# Mutating a nanobody against SufE

The target is cysteine desulfuration protein SufE from Crateriforma.

Target sequence: MIDEIVQDIEDCDDPREQFELLIELGDQAESLDDKWKIENFRVQGCTSNVWLVALPDDSSPSGLKFLADSDAHLVRGLVTLVLYLVKDKTAAEIAEYDFESKFDQLGLARHLSSARSNGLKSMADRVRQLSQMPAE

Starting nanobody, numbered sequentially rather than by an antibody scheme: QVQLVESGGGLVQPGGSLRLSCAASGSDGFVFRMGWYRQAPGEQRESVASMLGERRTNYADSVKGRFTISRDNAKNTVALQMNSLKPEDTAVYYCHADVDYERYSVRYWGQGTQVTVSS

Here is the predicted structure of the unmutated complex.
Amino acid sequence: MIDEIVQDIEDCDDPREQFELLIELGDQAESLDDKWKIENFRVQGCTSNVWLVALPDDSSPSGLKFLADSDAHLVRGLVTLVLYLVKDKTAAEIAEYDFESKFDQLGLARHLSSARSNGLKSMADRVRQLSQMPAE
Amino acid sequence: QVQLVESGGGLVQPGGSLRLSCAASGSDGFVFRMGWYRQAPGEQRESVASMLGERRTNYADSVKGRFTISRDNAKNTVALQMNSLKPEDTAVYYCHADVDYERYSVRYWGQGTQVTVSS
């Protein structure tokens, strides 16, 4: 389900279709409990509210399970995409991952407003930051 | 603010058909999804059908093959063709519209229209 949606996003040339696919991607995301929707977990640099949590997960290559949510449906899709891109990466791989090149490959810079593009970069930076911190 | 006006409810015999319509007006954002929920007395409101954009539909299992959703994005209208109606379809049907304002999204609801399927 999520794999198919991400593949469709990668194959998509139409900005309107891509917008809809991103919303669909966010709709498939695991829900974030309201207890995590507090300032401590809010991503700075986004015009929408975005919350991002990293929990210990020994089964993950990074040792972390990321959960996220947003009060804007498109942005919820964007953060879900970021989490998908890192789900099988070690912390070292996340630290070196070229998010900007991947976002360019997907055409996101061409199709997003500057505010949304900046927010996307902030979300990626936060994932990288969290992947480099000790587990709580 | 978005206002939703539903129409097309009523009383129908089992096996009959109804067509619900809903128009969204006053939108100051982008309406990316429209759809229908229903609520029978004493039950939780449940999704019936929705349409994301012009092509991406979702249906509750209980209505698949009997109900068809359609949408005119230029007019921000949605319709629900309900065929082969059963007494279990008796409920208040609510239209919704999901609107993107870039910084956030909002779901707006209509006032509801009663559908009663009874002999």

All structures and binding outcomes described here were computed, not measured.

## CDR3 and the target's charged residues

The first candidate changed the binder's R to Q at position 33 and D to Y at position 100. R33 had formed a salt bridge with target D27, while D100 paired with target R116 and touched F19. The variant was predicted to bind far more weakly than the starting sequence and was dropped. No reliable binding pose emerged, plausibly because two charge pairs were removed at once.

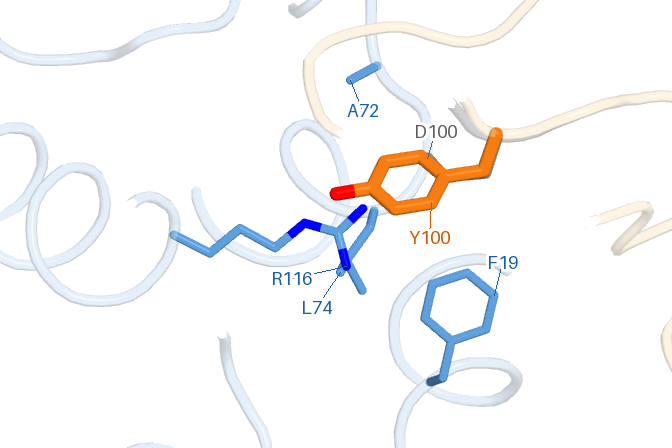
D to Y at position 100, overlaid on the parent's pose near target F19, A72, L74 and R116, with the old side chain gray, the new one orange and target residues blue. The close-ups each come from a single predicted structure, whose polar contacts are dashed; a bond that most other predictions lack is treated as absent in the text.

Next came R to V at position 103 and Y to R at position 104. R103 had hydrogen-bonded to target S48 through a backbone contact, and Y104 lay against target D71. The binder's predicted hold tightened, and this candidate became the parent sequence, the base for further mutations. V103 rested on target T47 and R104 on D71, although binder E102 lost its bond to S48. Arginine may suit the acidic D71, but neither mutation was tested alone.

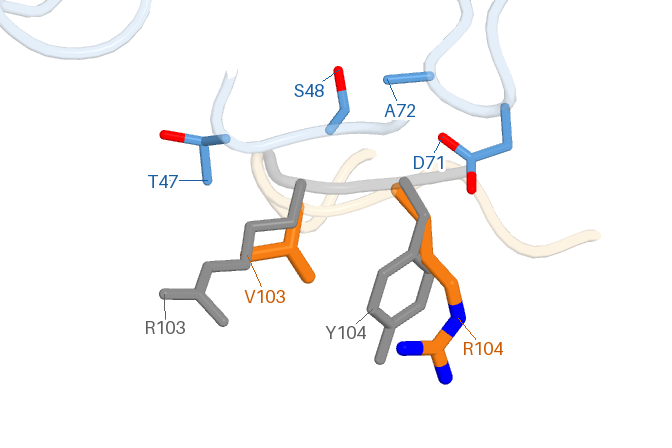
R to V at position 103 and Y to R at position 104, with target T47, S48, D71 and A72.

The third candidate combined V to I at position 31, which had no steady contact, with V to P at position 103, which touched target T47. The pair left predicted binding about unchanged and was not kept. I31 found no steady partner either. P103 kept T47 and added packing and a backbone hydrogen bond with target S48, perhaps offset by binder E102 losing its backbone bond to target R116.

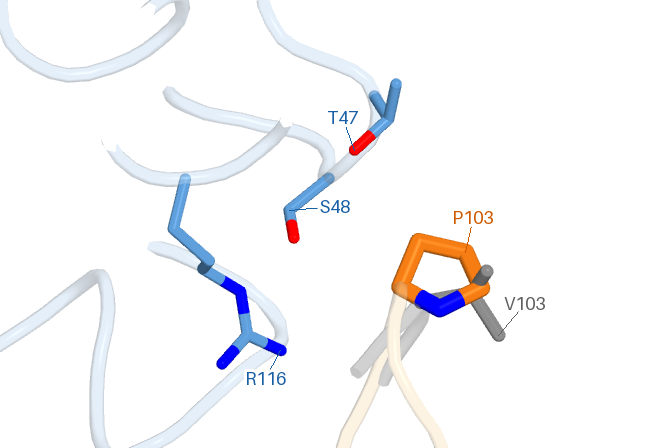
V to P at position 103, with target T47, S48 and R116.

## CDR1, CDR2 and the target's helices

D to T at position 28 was paired with R to K at position 33. D28 had no lasting contact, whereas R33 bridged to target D27. The substitutions reduced predicted affinity and were discarded. K33 kept the bridge and T28 remained unengaged, but binder L52 and R56 lost their contacts with target E20, and binder D100 left target F19. Those indirect losses may explain the decline.

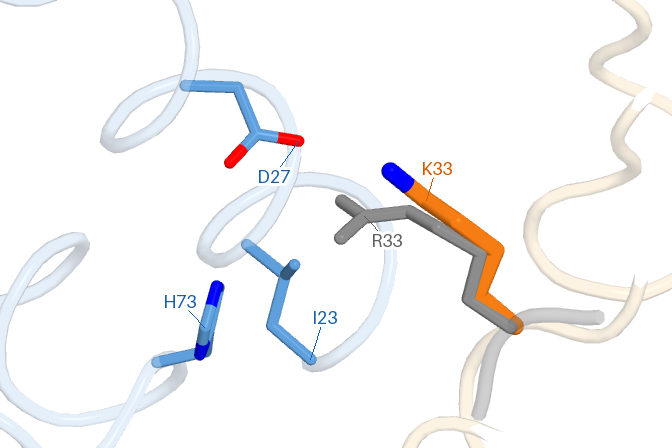
R to K at position 33, with target I23, D27 and H73.

The next candidate carried F to M at position 32 and R to W at position 104. F32 had nestled against target I23 and H73, and R104 against target D71. It was expected to bind far more weakly than the parent sequence, which stayed in place. The binder could not be confidently positioned; losing either the flat ring or the positive charge could have been responsible.

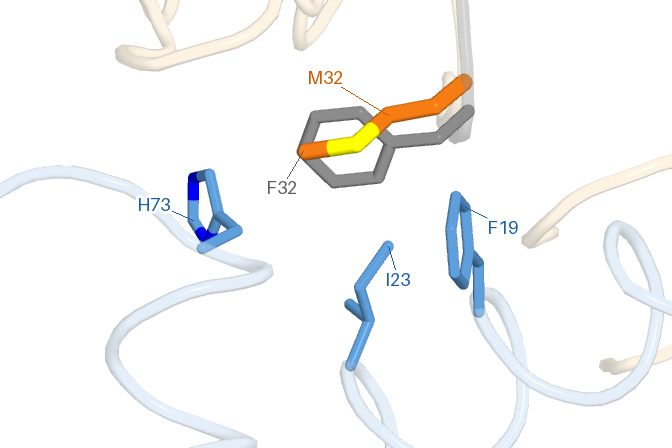
F to M at position 32, with target F19, I23 and H73.

L to A at position 52 came with D to N at position 100. L52 had covered target E20, I23 and E24, while D100 touched target F19 and bridged to R116. The modelled hold became far looser, with no dependable pose, and both were rejected. Alanine probably left a gap against the helix, and neutral asparagine cannot form a salt bridge.

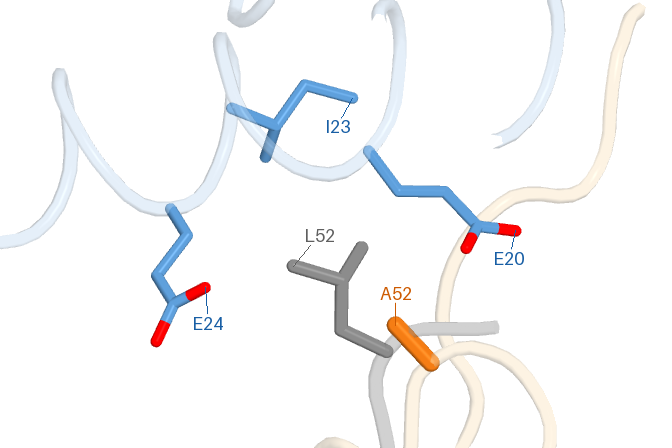
L to A at position 52, overlaid on the parent's pose near target E20, I23 and E24.

Another candidate joined F to I at position 30 with R to K at position 33. F30 had leaned on target R16 and F19, and R33 paired with target D27. The mutations greatly weakened predicted binding and were dropped. K33 retained the bridge and binder V103 gained a backbone bond to target S48, but I30 made no steady contact. Losing that packing with nothing to replace it was a plausible cause.

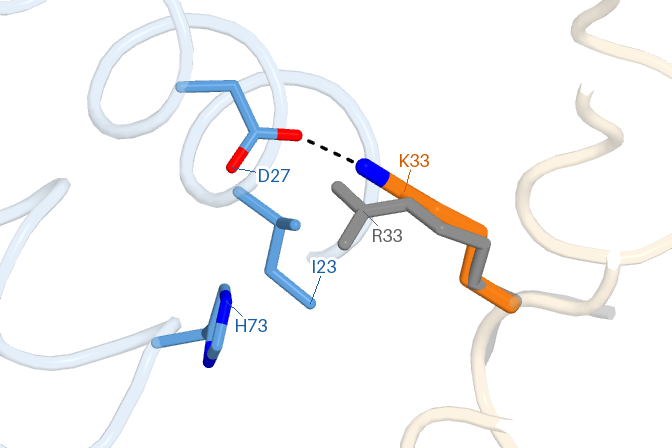
R to K at position 33, beside target I23, D27 and H73.

## Around target R16 and H73

V to L at position 31 was tried with S to T at position 105. V31 had no stable partner; S105 hydrogen-bonded to the backbones of target D71 and H73 and touched H73. The substitutions enhanced predicted affinity and entered the parent sequence. L31 gained a backbone hydrogen bond to target R16, and T105 kept serine's contacts while adding a bond to H73. These gains apparently outweighed binder D100 leaving target F19.

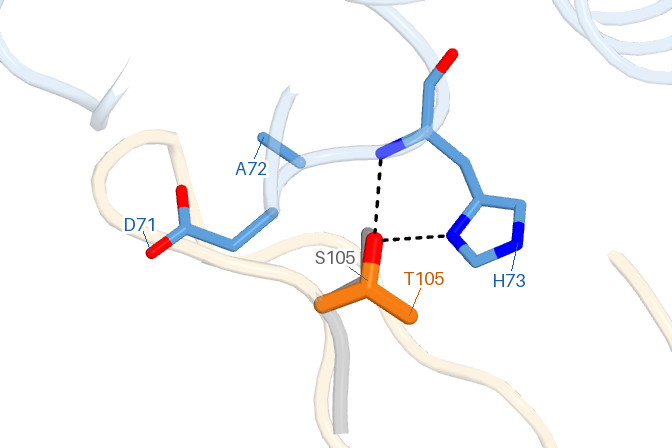
S to T at position 105, with target D71, A72 and H73.

Then came F to R at position 32 and E to M at position 102. F32 had contacted target I23 and H73, while E102 hydrogen-bonded to target S113 and R116 and lay along R116. The variant was predicted to bind far more weakly than the parent sequence and was set aside. No convincing pose formed. Arginine may fit poorly against hydrophobic I23, and methionine lacks glutamate's hydrogen-bonding carboxylate.

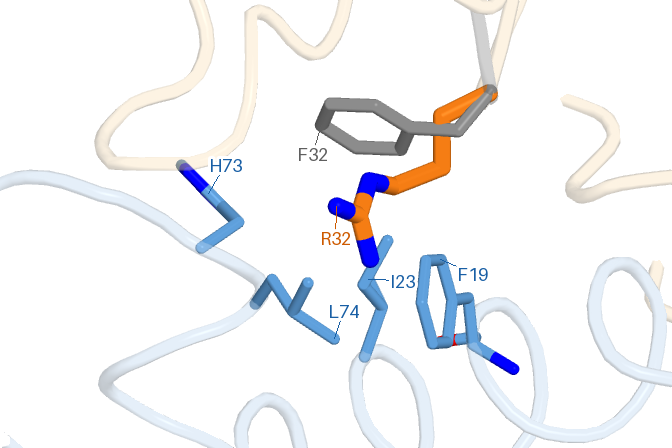
F to R at position 32, overlaid on the parent's pose near target F19, I23, H73 and L74.

L to D at position 31 and T to Y at position 105 followed. L31 had bonded to target R16, and T105 to target D71 and H73. The computed hold was far looser, so neither was kept. Without a trustworthy pose the cause was uncertain, though tyrosine may be too bulky so near the target's backbone.

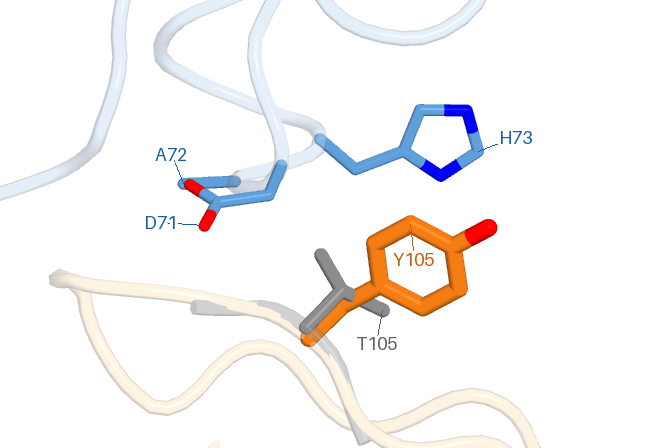
T to Y at position 105, with target D71, A72 and H73.

## The acidic helix and the target's loops

The next candidate made L to I at position 52 and R to I at position 104. In the parent sequence, L52 touched target I23 and E24, and R104 touched target D71. The pair sharply weakened predicted binding and was discarded. I52 met E20 and E24 but left I23, and I104 touched D71 without a complementary charge. Binder R56, E102 and T105 each lost a polar contact, suggesting a wider disturbance.

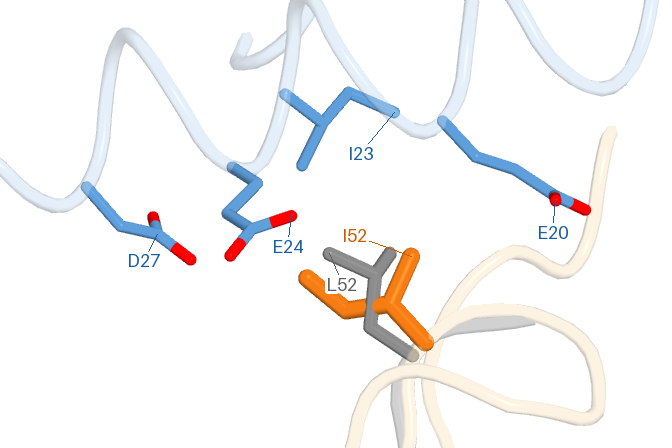
L to I at position 52, with target E20, I23, E24 and D27.

E to Y at position 102 accompanied V to E at position 103. E102 had engaged target S113 and R116, while V103 now only grazed target T47, S48 and nearby residues. The substitutions greatly reduced predicted affinity and were rejected. Y102 rested on target A115 and R116 and kept the backbone bond, but lost S113. E103 touched T47, and binder R104 left target D71. Moving the negative charge along the loop may have unsettled it.

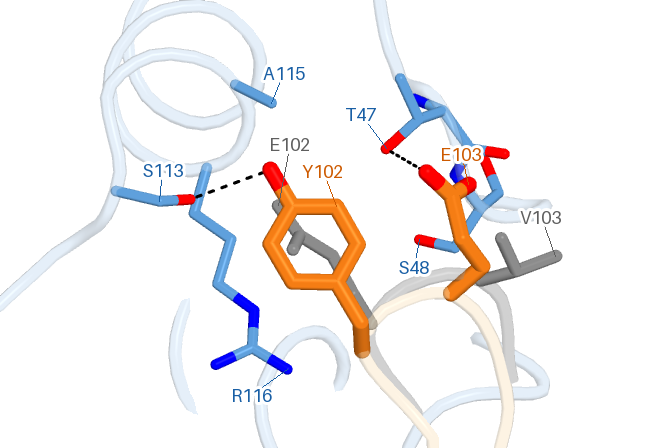
E to Y at position 102 and V to E at position 103, with target T47, S48, S113, A115 and R116.

F to P at position 30 was combined with V to K at position 103. F30 had rested on target R16 and F19, and V103 brushed the target's loops. This variant was expected to bind more strongly than the parent sequence and replaced it. P30 had no steady contact and K103 only faint ones. However, binder F32 gained target R16, F19 and E20 while leaving H73, to which binder T105 also lost a bond. Proline may have reshaped CDR1 so that F32 took over the vacated surface, although its effect was not separated from lysine's.

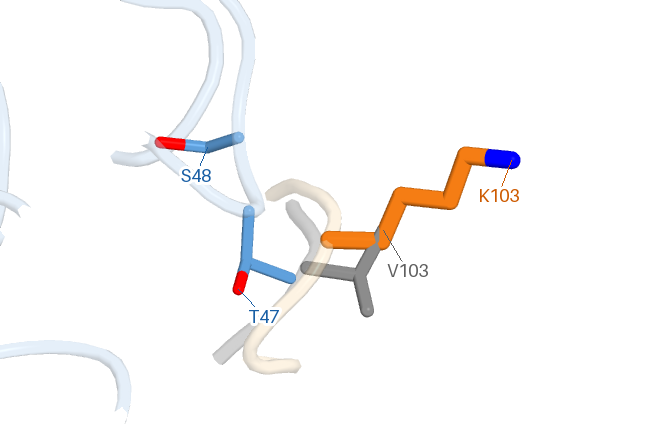
V to K at position 103, with target T47 and S48.

## CDR3 beside target D71 and H73

R to G at position 104 came with T to S at position 105. R104 had pressed against target D71, and T105 bonded to the backbones of target D71 and H73. The predicted hold loosened greatly, and the parent sequence stood. S105 preserved threonine's contacts, but G104 scarcely reached the target, and binder L31 and F32 both lost target R16. Glycine's flexibility and missing side chain seemed the likelier cause.

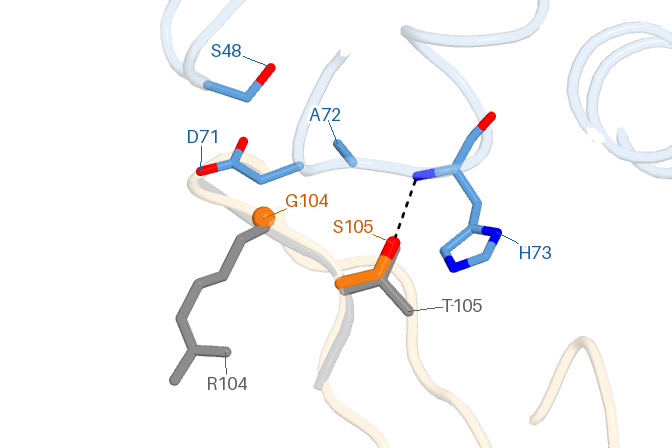
R to G at position 104 and T to S at position 105, with target S48, D71, A72 and H73.

Another candidate carried D to Y at position 98 and Y to W at position 101. D98 had skimmed target H73, and Y101 made a backbone hydrogen bond with target R116. The mutations severely weakened predicted binding and were dropped. No credible pose was found, perhaps because two larger aromatic side chains crowded CDR3.

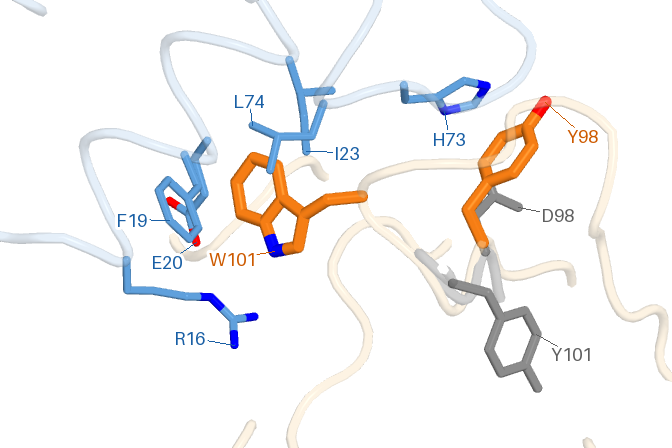
D to Y at position 98 and Y to W at position 101, overlaid on the parent's pose near target R16, F19, E20, I23, H73 and L74.

R to K at position 33 was then paired with T to S at position 105. R33 had bridged to target D27, and T105 bonded to target D71 and H73. The substitutions were roughly neutral for predicted affinity and were not adopted. Both kept their contacts, suggesting that conservative changes were tolerable here. K33 also touched H73 and binder D98 bonded to it, but K33 approached the like charge of target R76.

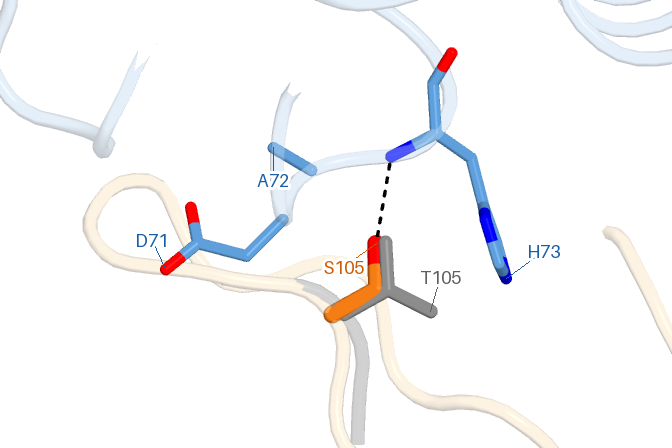
T to S at position 105, with target D71, A72 and H73.

## The whole interface

The best design carried P30, L31, K103, R104 and T105. It had a confidently modelled interface and was predicted to bind far better than the start.

Final sequence: QVQLVESGGGLVQPGGSLRLSCAASGSDGPLFRMGWYRQAPGEQRESVASMLGERRTNYADSVKGRFTISRDNAKNTVALQMNSLKPEDTAVYYCHADVDYEKRTVRYWGQGTQVTVSS

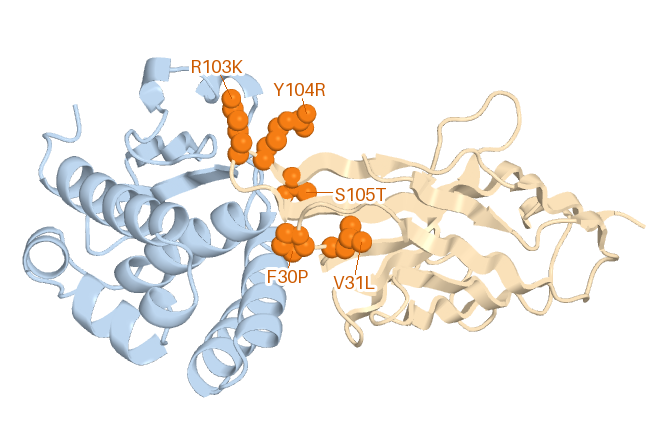
The final complex, with the target pale blue, the binder pale orange and side chains that differ from the start as orange spheres.

Along the target's acidic helix, the predictions favor hydrophobic packing flanked by positive charge. Binder F32 covered target R16, F19, E20 and I23, and binder L52 covered E20, I23 and E24. Binder R56 paired with target E17, E20 and E24, and a basic residue at position 33 with target D27. Binder L31 added a backbone bond to target R16, while position 30 needed no contact once F32 covered that surface.

In CDR3, they favor glutamate at 102 against target S113 and R116, arginine at 104 beside target D71, and a small hydroxyl side chain at 105 for target H73. Position 103 accepted valine, proline or lysine.

They argue against replacing binder F32, shrinking or reshaping L52, removing the acids at 100 and 102, losing the charge at 104, or adding bulky rings at 98, 101 and 105. Because every mutation came in a pair, these single-position preferences remain inferences.